Q: A phenylalanine on one of the target's helices sits among the antibody's loops. What are the starting sequences?
Target, a DUF2188 domain-containing protein: MTEIHYGVVRVAGRWRLIGQGLNLDSYDSRKAATRAALRLTSFASGLGVPVDLHVQDENGGLRRKRISLGGRA
Antibody Fv: VH: QVQLVQSGAEVKKPGSSVKVSCKAFGGFSKNPTVSWVRQAPGQGLEWMGRIVPKDGTTNYAQKFQGRVTLIADKSTNTAYMELSSLRSEDTAVYYCAGFEMLSLSNMKLIWGQGTMVTVSS VL: DIQMTQSPSSLSASVGDRVTITCRASQGIGYDLAWYQQKPEKAPKSLIYAASSLQSGVPSRFSGSGSGTDFTLTISSLQPEDFATYYCQQVYSHRNTFGGGTKVEIK

A model of the two together, with the target as the first chain:
């Protein structure tokens, strides 16, 4: 089944949060971009939406971040 | 664009059950979850539960656990909410709501038109 | 389940007023909160997601703020079409809950 995919990637010296073919926002650091991405994906998972988040590492590779589905307790 | 169309109004007797349908005209690939919310006359919104049509996973509000059943039929892109052991306080408008996948930066619910269910003797 | 308390339950305001509605969660919910607008005999409409993110197509006079337990919806300059009832919804737990609503009436 299709998940909604979000990515935290480095583009032209800034960190971008991208999803479903959109550039959502730019950030000065990977940490800031990842924090924003986790906020948005947490909200979506709370609505029951199957989401994946990928964060670019120091070598340019994408690593999957684990997100809880269906909210918390 | 996703459109959710619900079945028509129902009048039911206490103790009976009602089954409300919600057809997703954009299909469940565009609505990966369906939530059900009711609103009694003059009252606020009350969350009943949610179903993930892909695998049938459900979550129910504690108040409705044991009385509500949510079903999704992927072949017809239709979700169903069945509420059993009806009482007069179940008289309400019942809404289905889907997550809209077509809005690429939005995380909003798209709502059906509502179905009035009246429970009376 | 997580209880959501909205304040006030109703208010009267004039066109052009700044309106503030609050929502308090019975436990921390991070940013997992949405705001909705509902007019009489209509389905609710999404305004704000993830506490502060404005839905596409919603006028910029609407804004959301807060995290954890305390959240605010603000209308910076009330317009005639804004007279409605507003609801918050927590989506932190898999058993979502709505606040009781705030009715905004014309003075």
């Amino acid at each position: 089944m299709t998940e909604i995919h979000y990515g935290v990637v480095r583009v032209a010296g800034r960190w971008r949060l991208i999803g479903q073919g959109l550039n959502l926002d730019s950030y000065d650091s990977r940490k800031a971009a990842t924090r924003a991405a986790l906020r948005l994906t947490s909200f979506a998972s709370g609505l029951g939406v199957p989401v994946d988040l990928h964060v670019q590492d120091e070598n340019g590779g994408l690593r999957r971040k684990r997100i809880s589905l269906g909210g918390r307790a | 664009q996703v459109q959710l169309v619900q079945s028509g109004a129902e009048v039911k007797k206490p103790g009976s059950s009602v089954k409300v349908s919600c057809k997703a005209f954009g299909g469940f690939s565009k609505n990966p979850t369906v939530s059900w919310v009711r609103q009694a006359p003059g009252q606020g919104l009350e969350w009943m539960g949610r179903i993930v049509p892909k695998d049938g996973t459900t979550n129910y509000a504690q108040k409705f656990q044991g009385r509500v059943t949510l079903i999704a039929d992927k072949s017809t892109n239709t979700a169903y909410m069945e509420l059993s052991s009806l009482r007069s306080e179940d008289t309400a408008v019942y809404y289905c709501a889907g997550f809209e996948m077509l809005s690429l930066s939005n995380m909003k619910l798209i709502w059906g038109q509502g179905t009035m269910v009246t429970v009376s003797s | 389940d997580i209880q959501m308390t909205q304040s006030p339950s109703s208010l009267s305001a004039s066109v052009g007023d700044r309106v503030t509605i609050t929502c308090r969660a019975s436990q921390g919910i991070g940013y997992d909160l949405a705001w909705y607008q509902q007019k009489p005999e209509k389905a609710p409409k999404s305004l704000i997601y993830a506490a502060s993110s404005l839905q596409s197509g919603v006028p910029s006079r609407f804004s959301g703020s807060g995290s954890g337990t305390d959240f605010t919806l603000t209308i910076s300059s009330l317009q005639p079409e804004d007279f409605a009832t507003y609801y918050c919804q927590q989506v932190y737990s898999h058993r979502n809950t709505f606040g009781g609503g705030t009715k905004v009436e014309i003075k």

A: That residue is target Phe43, numbering sequentially along each chain. All structures and binding effects here are computed by a model, with nothing measured.

Q: Is predicted binding tighter or looser after heavy R50E and light Y31R?

A: Far looser. Heavy Arg50 in CDR-H2 hydrogen-bonds to the backbone of target Gly46, and light Tyr31 in CDR-L1 rests against target Arg39. The variant has no reliable pose. Reversing one charge and placing another beside Arg39 could both hurt.

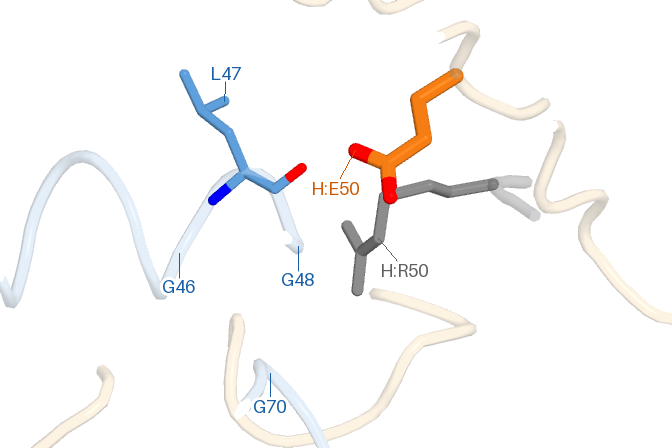
Heavy R50E near target Gly46, Leu47 and Gly48, with the old side chain gray, the new one orange and the target blue. Each close-up shows one of several predicted models, with close polar atoms joined by dashes; the text follows the consensus of the predictions, so the two can differ.

Q: How does heavy L104F with light Y31I fare against the current lead?

A: Worse, by prediction. Heavy Leu104 in CDR-H3 touches target Leu22, and light Tyr31 loses its ring beside target Arg39. The model cannot place the variant confidently, leaving the cause open.

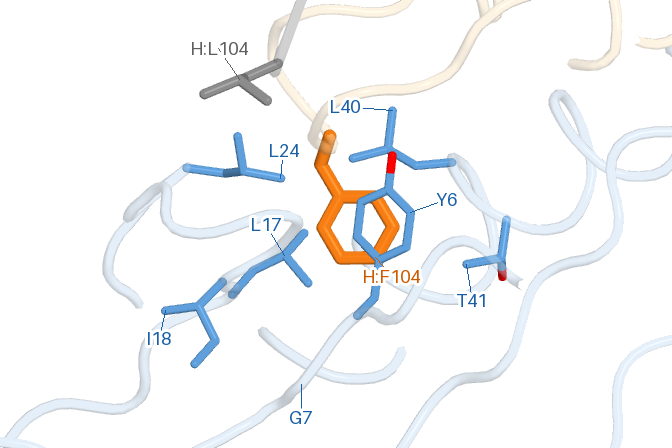
Heavy L104F laid onto the earlier pose, near target Tyr6, Leu17 and Leu40.

Q: Would heavy L104I and light D32N strengthen the grip?

A: Yes, greatly, the model predicts, and both carry forward. Heavy Ile104 trades target Leu22 for Gly19 and Gln20, and its backbone hydrogen-bonds to target Tyr6. Light Asn32 keeps the bond to target Ser42, loses one to Phe43 and reaches Gly70. Better seating of CDR-H3 or removal of an interface charge may explain the gain.

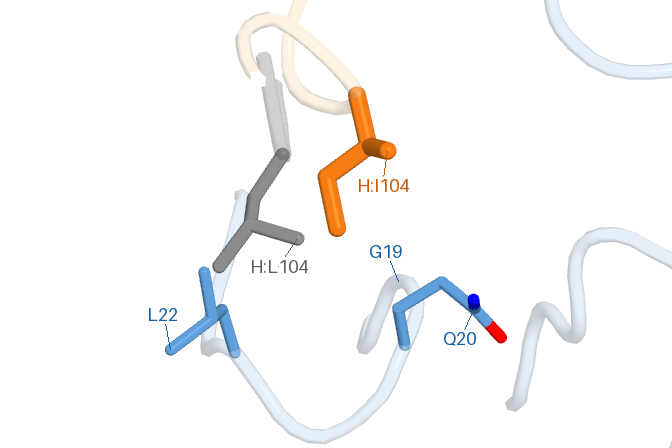
Heavy L104I with target Gly19, Gln20 and Leu22.

Q: Would light A50L with light N96Y make a stronger or weaker candidate?

A: Much weaker, in the model. Light Ala50 in CDR-L2 lies against target Arg39 and Phe43, while light Asn96 in CDR-L3 bonds to the target's Gly46 backbone. No dependable pose emerges, perhaps because larger side chains crowd the helix.

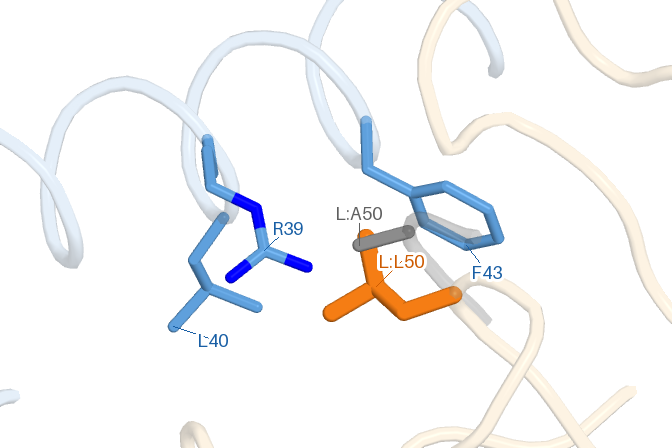
Light A50L with target Arg39, Leu40 and Phe43.

Q: In the model, do heavy R50W and I104L with light V91M and H94W tighten or loosen the complex?

A: They loosen it. The pose shifts, and heavy Trp50 lacks the arginine's contacts with target Leu47 and Gly48. Heavy Leu104 settles among target Tyr6, Leu17, Leu40 and Thr41 without the backbone bond. In CDR-L3, light Met91 loses target Gly46, and light Trp94 meets target Arg72 instead of Leu69. No single culprit is isolated.

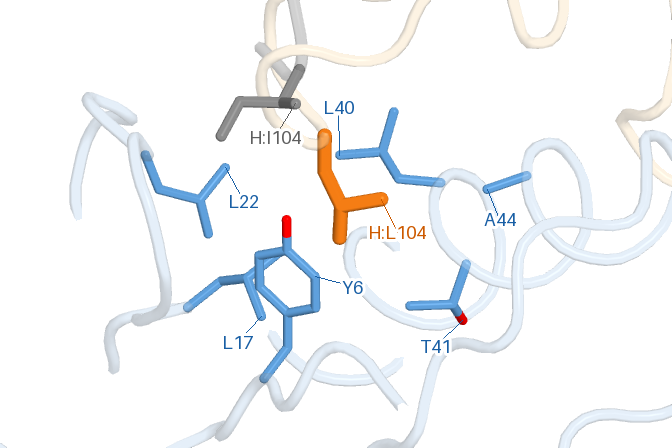
Heavy I104L near target Tyr6, Leu17, Leu40 and Thr41, with the old binder laid onto the new pose.

Q: Tighter or looser after heavy L109I and light A34G?

A: Neither, really, by prediction. Heavy Ile109 in CDR-H3 lets go of target Leu47, and light Gly34 only grazes target Phe43. The pose shifts, and new contacts, including heavy Phe99 with target Ala44, may compensate.

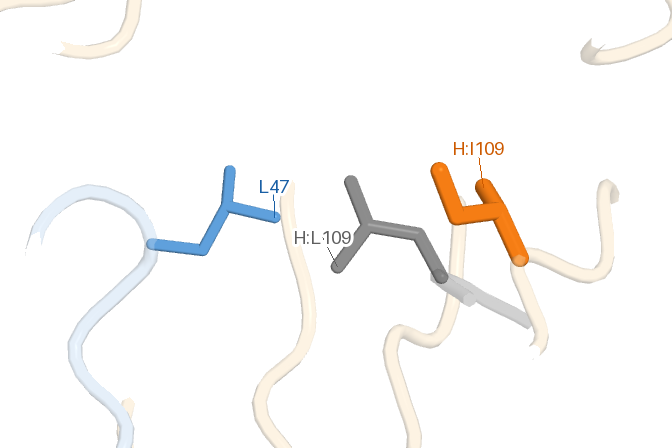
Heavy L109I with target Leu47.

Q: How does heavy D55Y with light N96H compare with the current lead?

A: It is predicted to fare better and becomes the lead. In a shifted pose, light His96 keeps the bond to target Gly46 and adds packing on Leu47, plausibly because its ring offers both polarity and surface. Heavy Tyr55 in CDR-H2 brushes target Met1, Thr2 and Pro50, where aspartate had no steady contact.

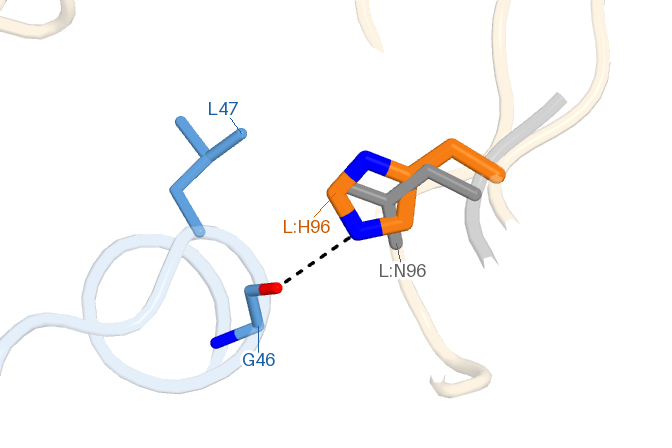
Light N96H with target Gly46 and Leu47.

Q: Would heavy T33Y and light A50M strengthen the hold?

A: No, the predicted hold weakens sharply. Heavy Thr33 in CDR-H1 bonds to the backbone of target Leu47, whereas tyrosine only packs there. Light Met50 stays on target Phe43 and gains Leu40 but loses Arg39, including a hydrogen bond. Both positions may need short side chains for a close approach.

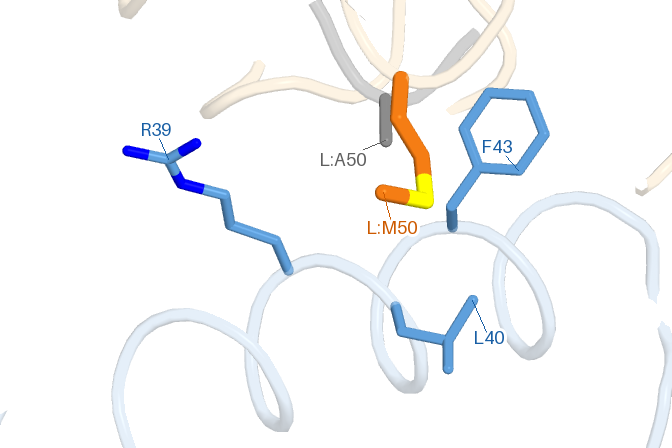
Light A50M with target Arg39, Leu40 and Phe43.

Q: Is heavy V52A with heavy L102F a stronger or weaker candidate?

A: Neither; the model finds it about equivalent. Before and after, heavy position 52 only skims target Gly48, and heavy 102 skims target Gln20 and Gly21, so little seems at stake.

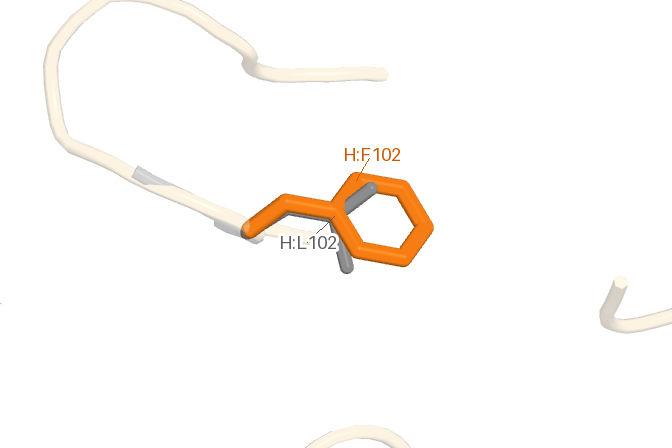
Heavy L102F, with no target residue close enough to draw.

Q: Do heavy K30P and P32F with light S52L and R95D tighten or loosen the modelled complex?

A: They tighten it, and all carry forward. Light Leu52 in CDR-L2 replaces a hydrogen bond to target Arg39 with packing, which an arginine's long stem allows. The other new residues have no steady target contact, though heavy Asn31 now meets target Val49. Reshaping CDR-H1 might help, but the contacts do not settle it.

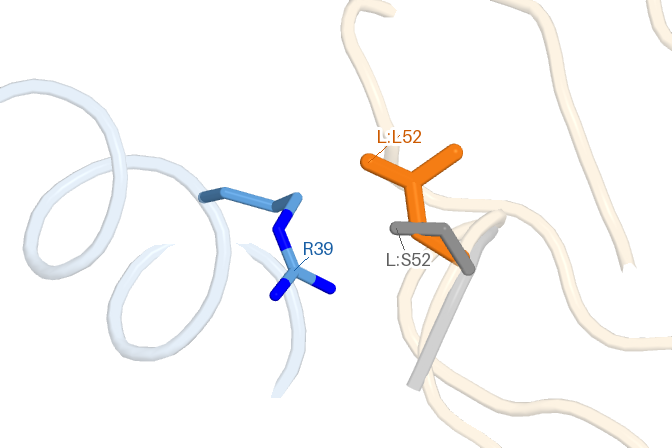
Light S52L with target Arg39.

Q: Tighter or looser after heavy S105M with light N32H, L33A and L52Q?

A: Far looser, as predicted. Heavy Ser105 in CDR-H3 bonds to target Asn23, while methionine instead leans on target Leu24 and Asp25. Light His32 keeps a bond to the target's Ser42 backbone but loses Phe43. Light 33 remains marginal, and light Gln52 still touches target Arg39. The lost bonds may contribute.

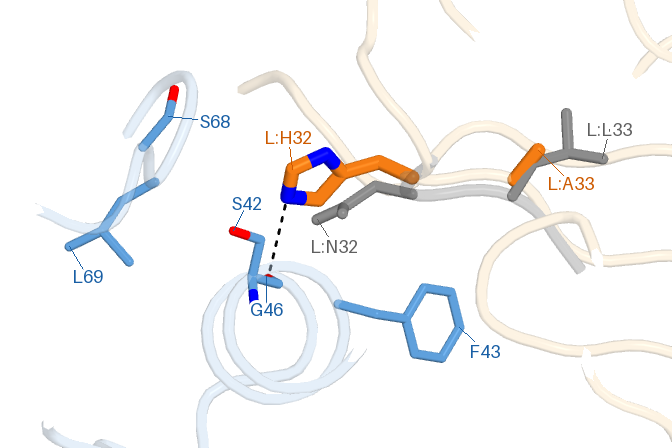
Light N32H and L33A near target Ser42, Phe43 and Gly46.

Q: How does heavy Y55L with light S93T fare?

A: About equally, in the model. Heavy Leu55 gives up packing on target Met1 and a bond to Thr2, while light Thr93 in CDR-L3 sits closer against target Gly70. Either these offset each other or both matter little.

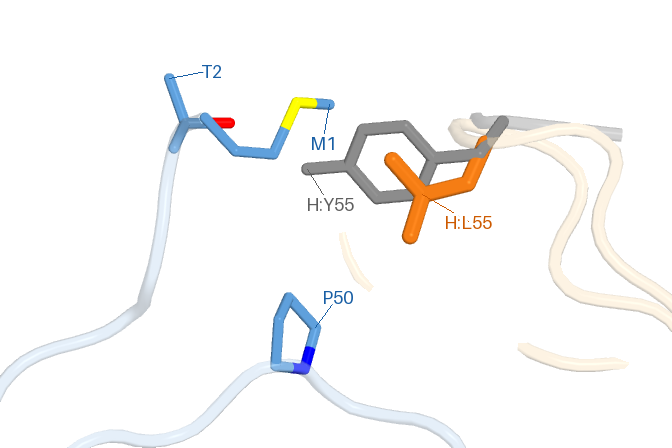
Heavy Y55L with target Met1, Thr2 and Pro50.

Q: Would light N32P and light D95R strengthen the grip?

A: No, predicted binding stays roughly level. Light Pro32 packs on target Ser42 and Phe43 in place of hydrogen-bonding to them, suggesting those bonds are replaceable. Light 95 has no steady contact with either charge.

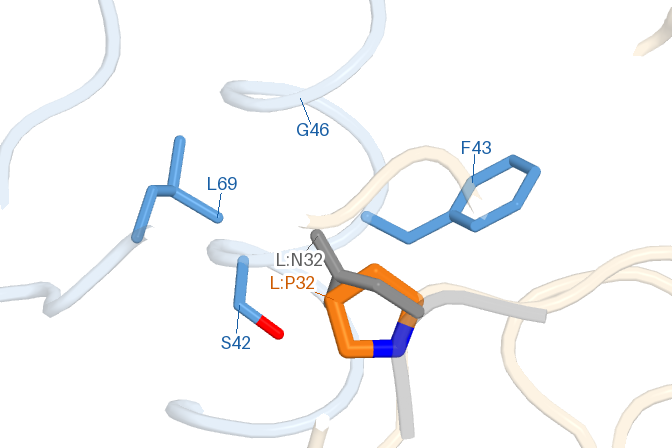
Light N32P near target Ser42 and Phe43.

Q: Would heavy R50G, L102F and L109E with light Y31K be stronger or weaker?

A: Much weaker, the model suggests, with no trustworthy pose. Heavy Arg50 can no longer cover target Leu47, glutamate replaces the leucine against target Phe43, and lysine replaces the tyrosine beside target Arg39. Those unfavorable charges are likelier suspects than heavy L102F, which was tolerated earlier.

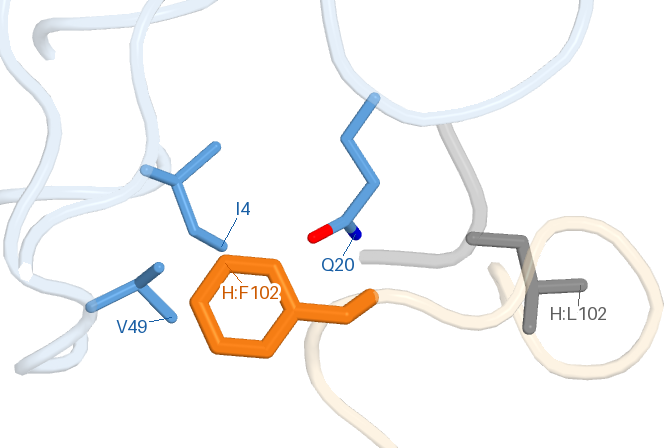
Heavy L102F laid onto the earlier pose, near target Ile4, Gln20 and Val49.

Q: Do heavy I104L and light Y49L tighten or loosen the modelled complex?

A: Neither. Heavy Leu104, like isoleucine, packs on target Tyr6, Leu40 and Thr41, though its backbone bonds to target Asn23 instead of Tyr6. Light Leu49, in the framework, still covers target Phe43. Both sites seem to accept a similar hydrophobic side chain.

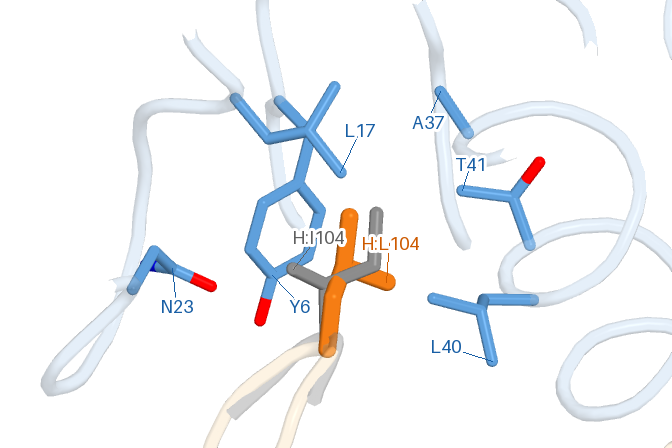
Heavy I104L near target Tyr6, Asn23, Leu40 and Thr41.

Q: Tighter or looser after heavy S103Y with light N32G, A50S and V91T?

A: Looser, by prediction. Heavy Tyr103 in CDR-H3 loses serine's bond to the target's Leu22 backbone, and light Gly32 gives up its bonds and scarcely reaches target Phe43. Light Ser50 adds bonding to target Arg39, while light Thr91 stays on target Phe43 and Leu47, where a hydroxyl may fit poorly. The losses apparently outweigh the gains.

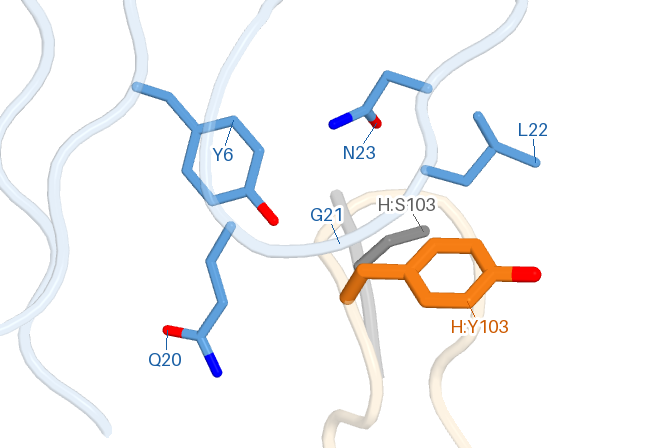
Heavy S103Y near target Gly21, Leu22 and Asn23.

Q: How does heavy F99Y with light L33F compare with the current lead?

A: It fares worse in the model. Heavy Phe99 in CDR-H3 touches target Phe43, Ala44, Leu47 and Val49. Tyrosine keeps only Phe43 and Leu47, and heavy Thr33 loses its hold on target Leu47. Light 33 remains marginal, so the likelier cause is a hydroxyl entering this hydrophobic patch.

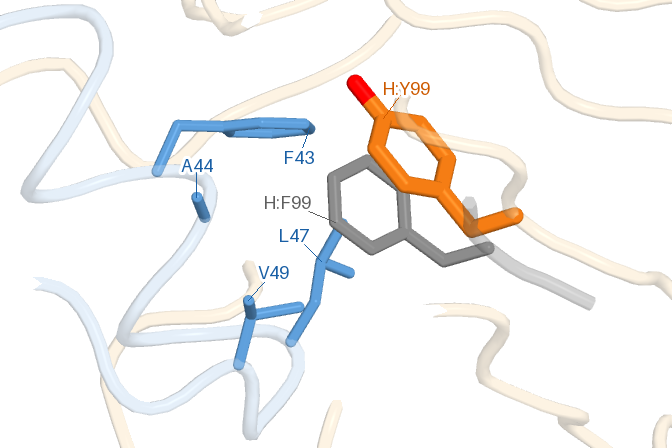
Heavy F99Y with target Phe43, Ala44, Leu47 and Val49.

Q: Which design is best overall?

A: The lead from round ten, predicted to bind far better than the start, with a confidently modelled interface. It carries heavy K30P, P32F, D55Y and L104I, and light D32N, S52L, R95D and N96H.
Its sequence: VH: QVQLVQSGAEVKKPGSSVKVSCKAFGGFSPNFTVSWVRQAPGQGLEWMGRIVPKYGTTNYAQKFQGRVTLIADKSTNTAYMELSSLRSEDTAVYYCAGFEMLSISNMKLIWGQGTMVTVSS VL: DIQMTQSPSSLSASVGDRVTITCRASQGIGYNLAWYQQKPEKAPKSLIYAALSLQSGVPSRFSGSGSGTDFTLTISSLQPEDFATYYCQQVYSHDHTFGGGTKVEIK

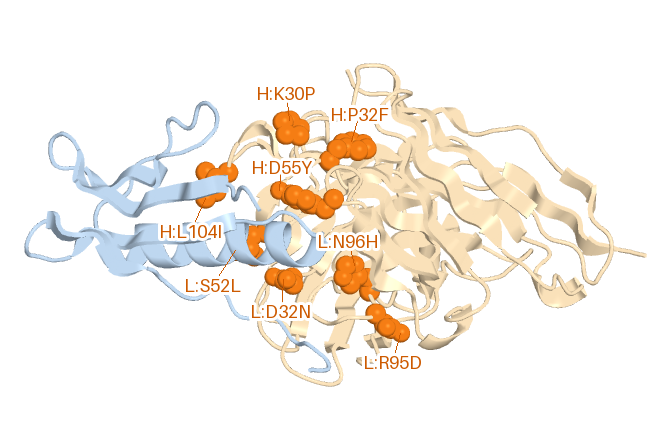
The final complex, with the target pale blue, the binder pale orange and side chains that differ from the start as orange spheres.

Q: What does this target want from a binder?

A: The predictions favor hydrophobic cover for target Phe43 and Leu47, from heavy Phe99 and Leu109, light Val91, and tyrosine or leucine at light 49. Heavy 104 suits isoleucine or leucine against target Tyr6 and Leu40. Small polar residues at heavy 33, 103 and 105 supply hydrogen bonds, as does light His96. Light 32 accepts asparagine or proline.

They also favor keeping heavy Arg50, light Tyr31 and a small light 50, and avoiding positive charge beside target Arg39 or new polar groups against Phe43. Since every round combines substitutions, these preferences remain inferences.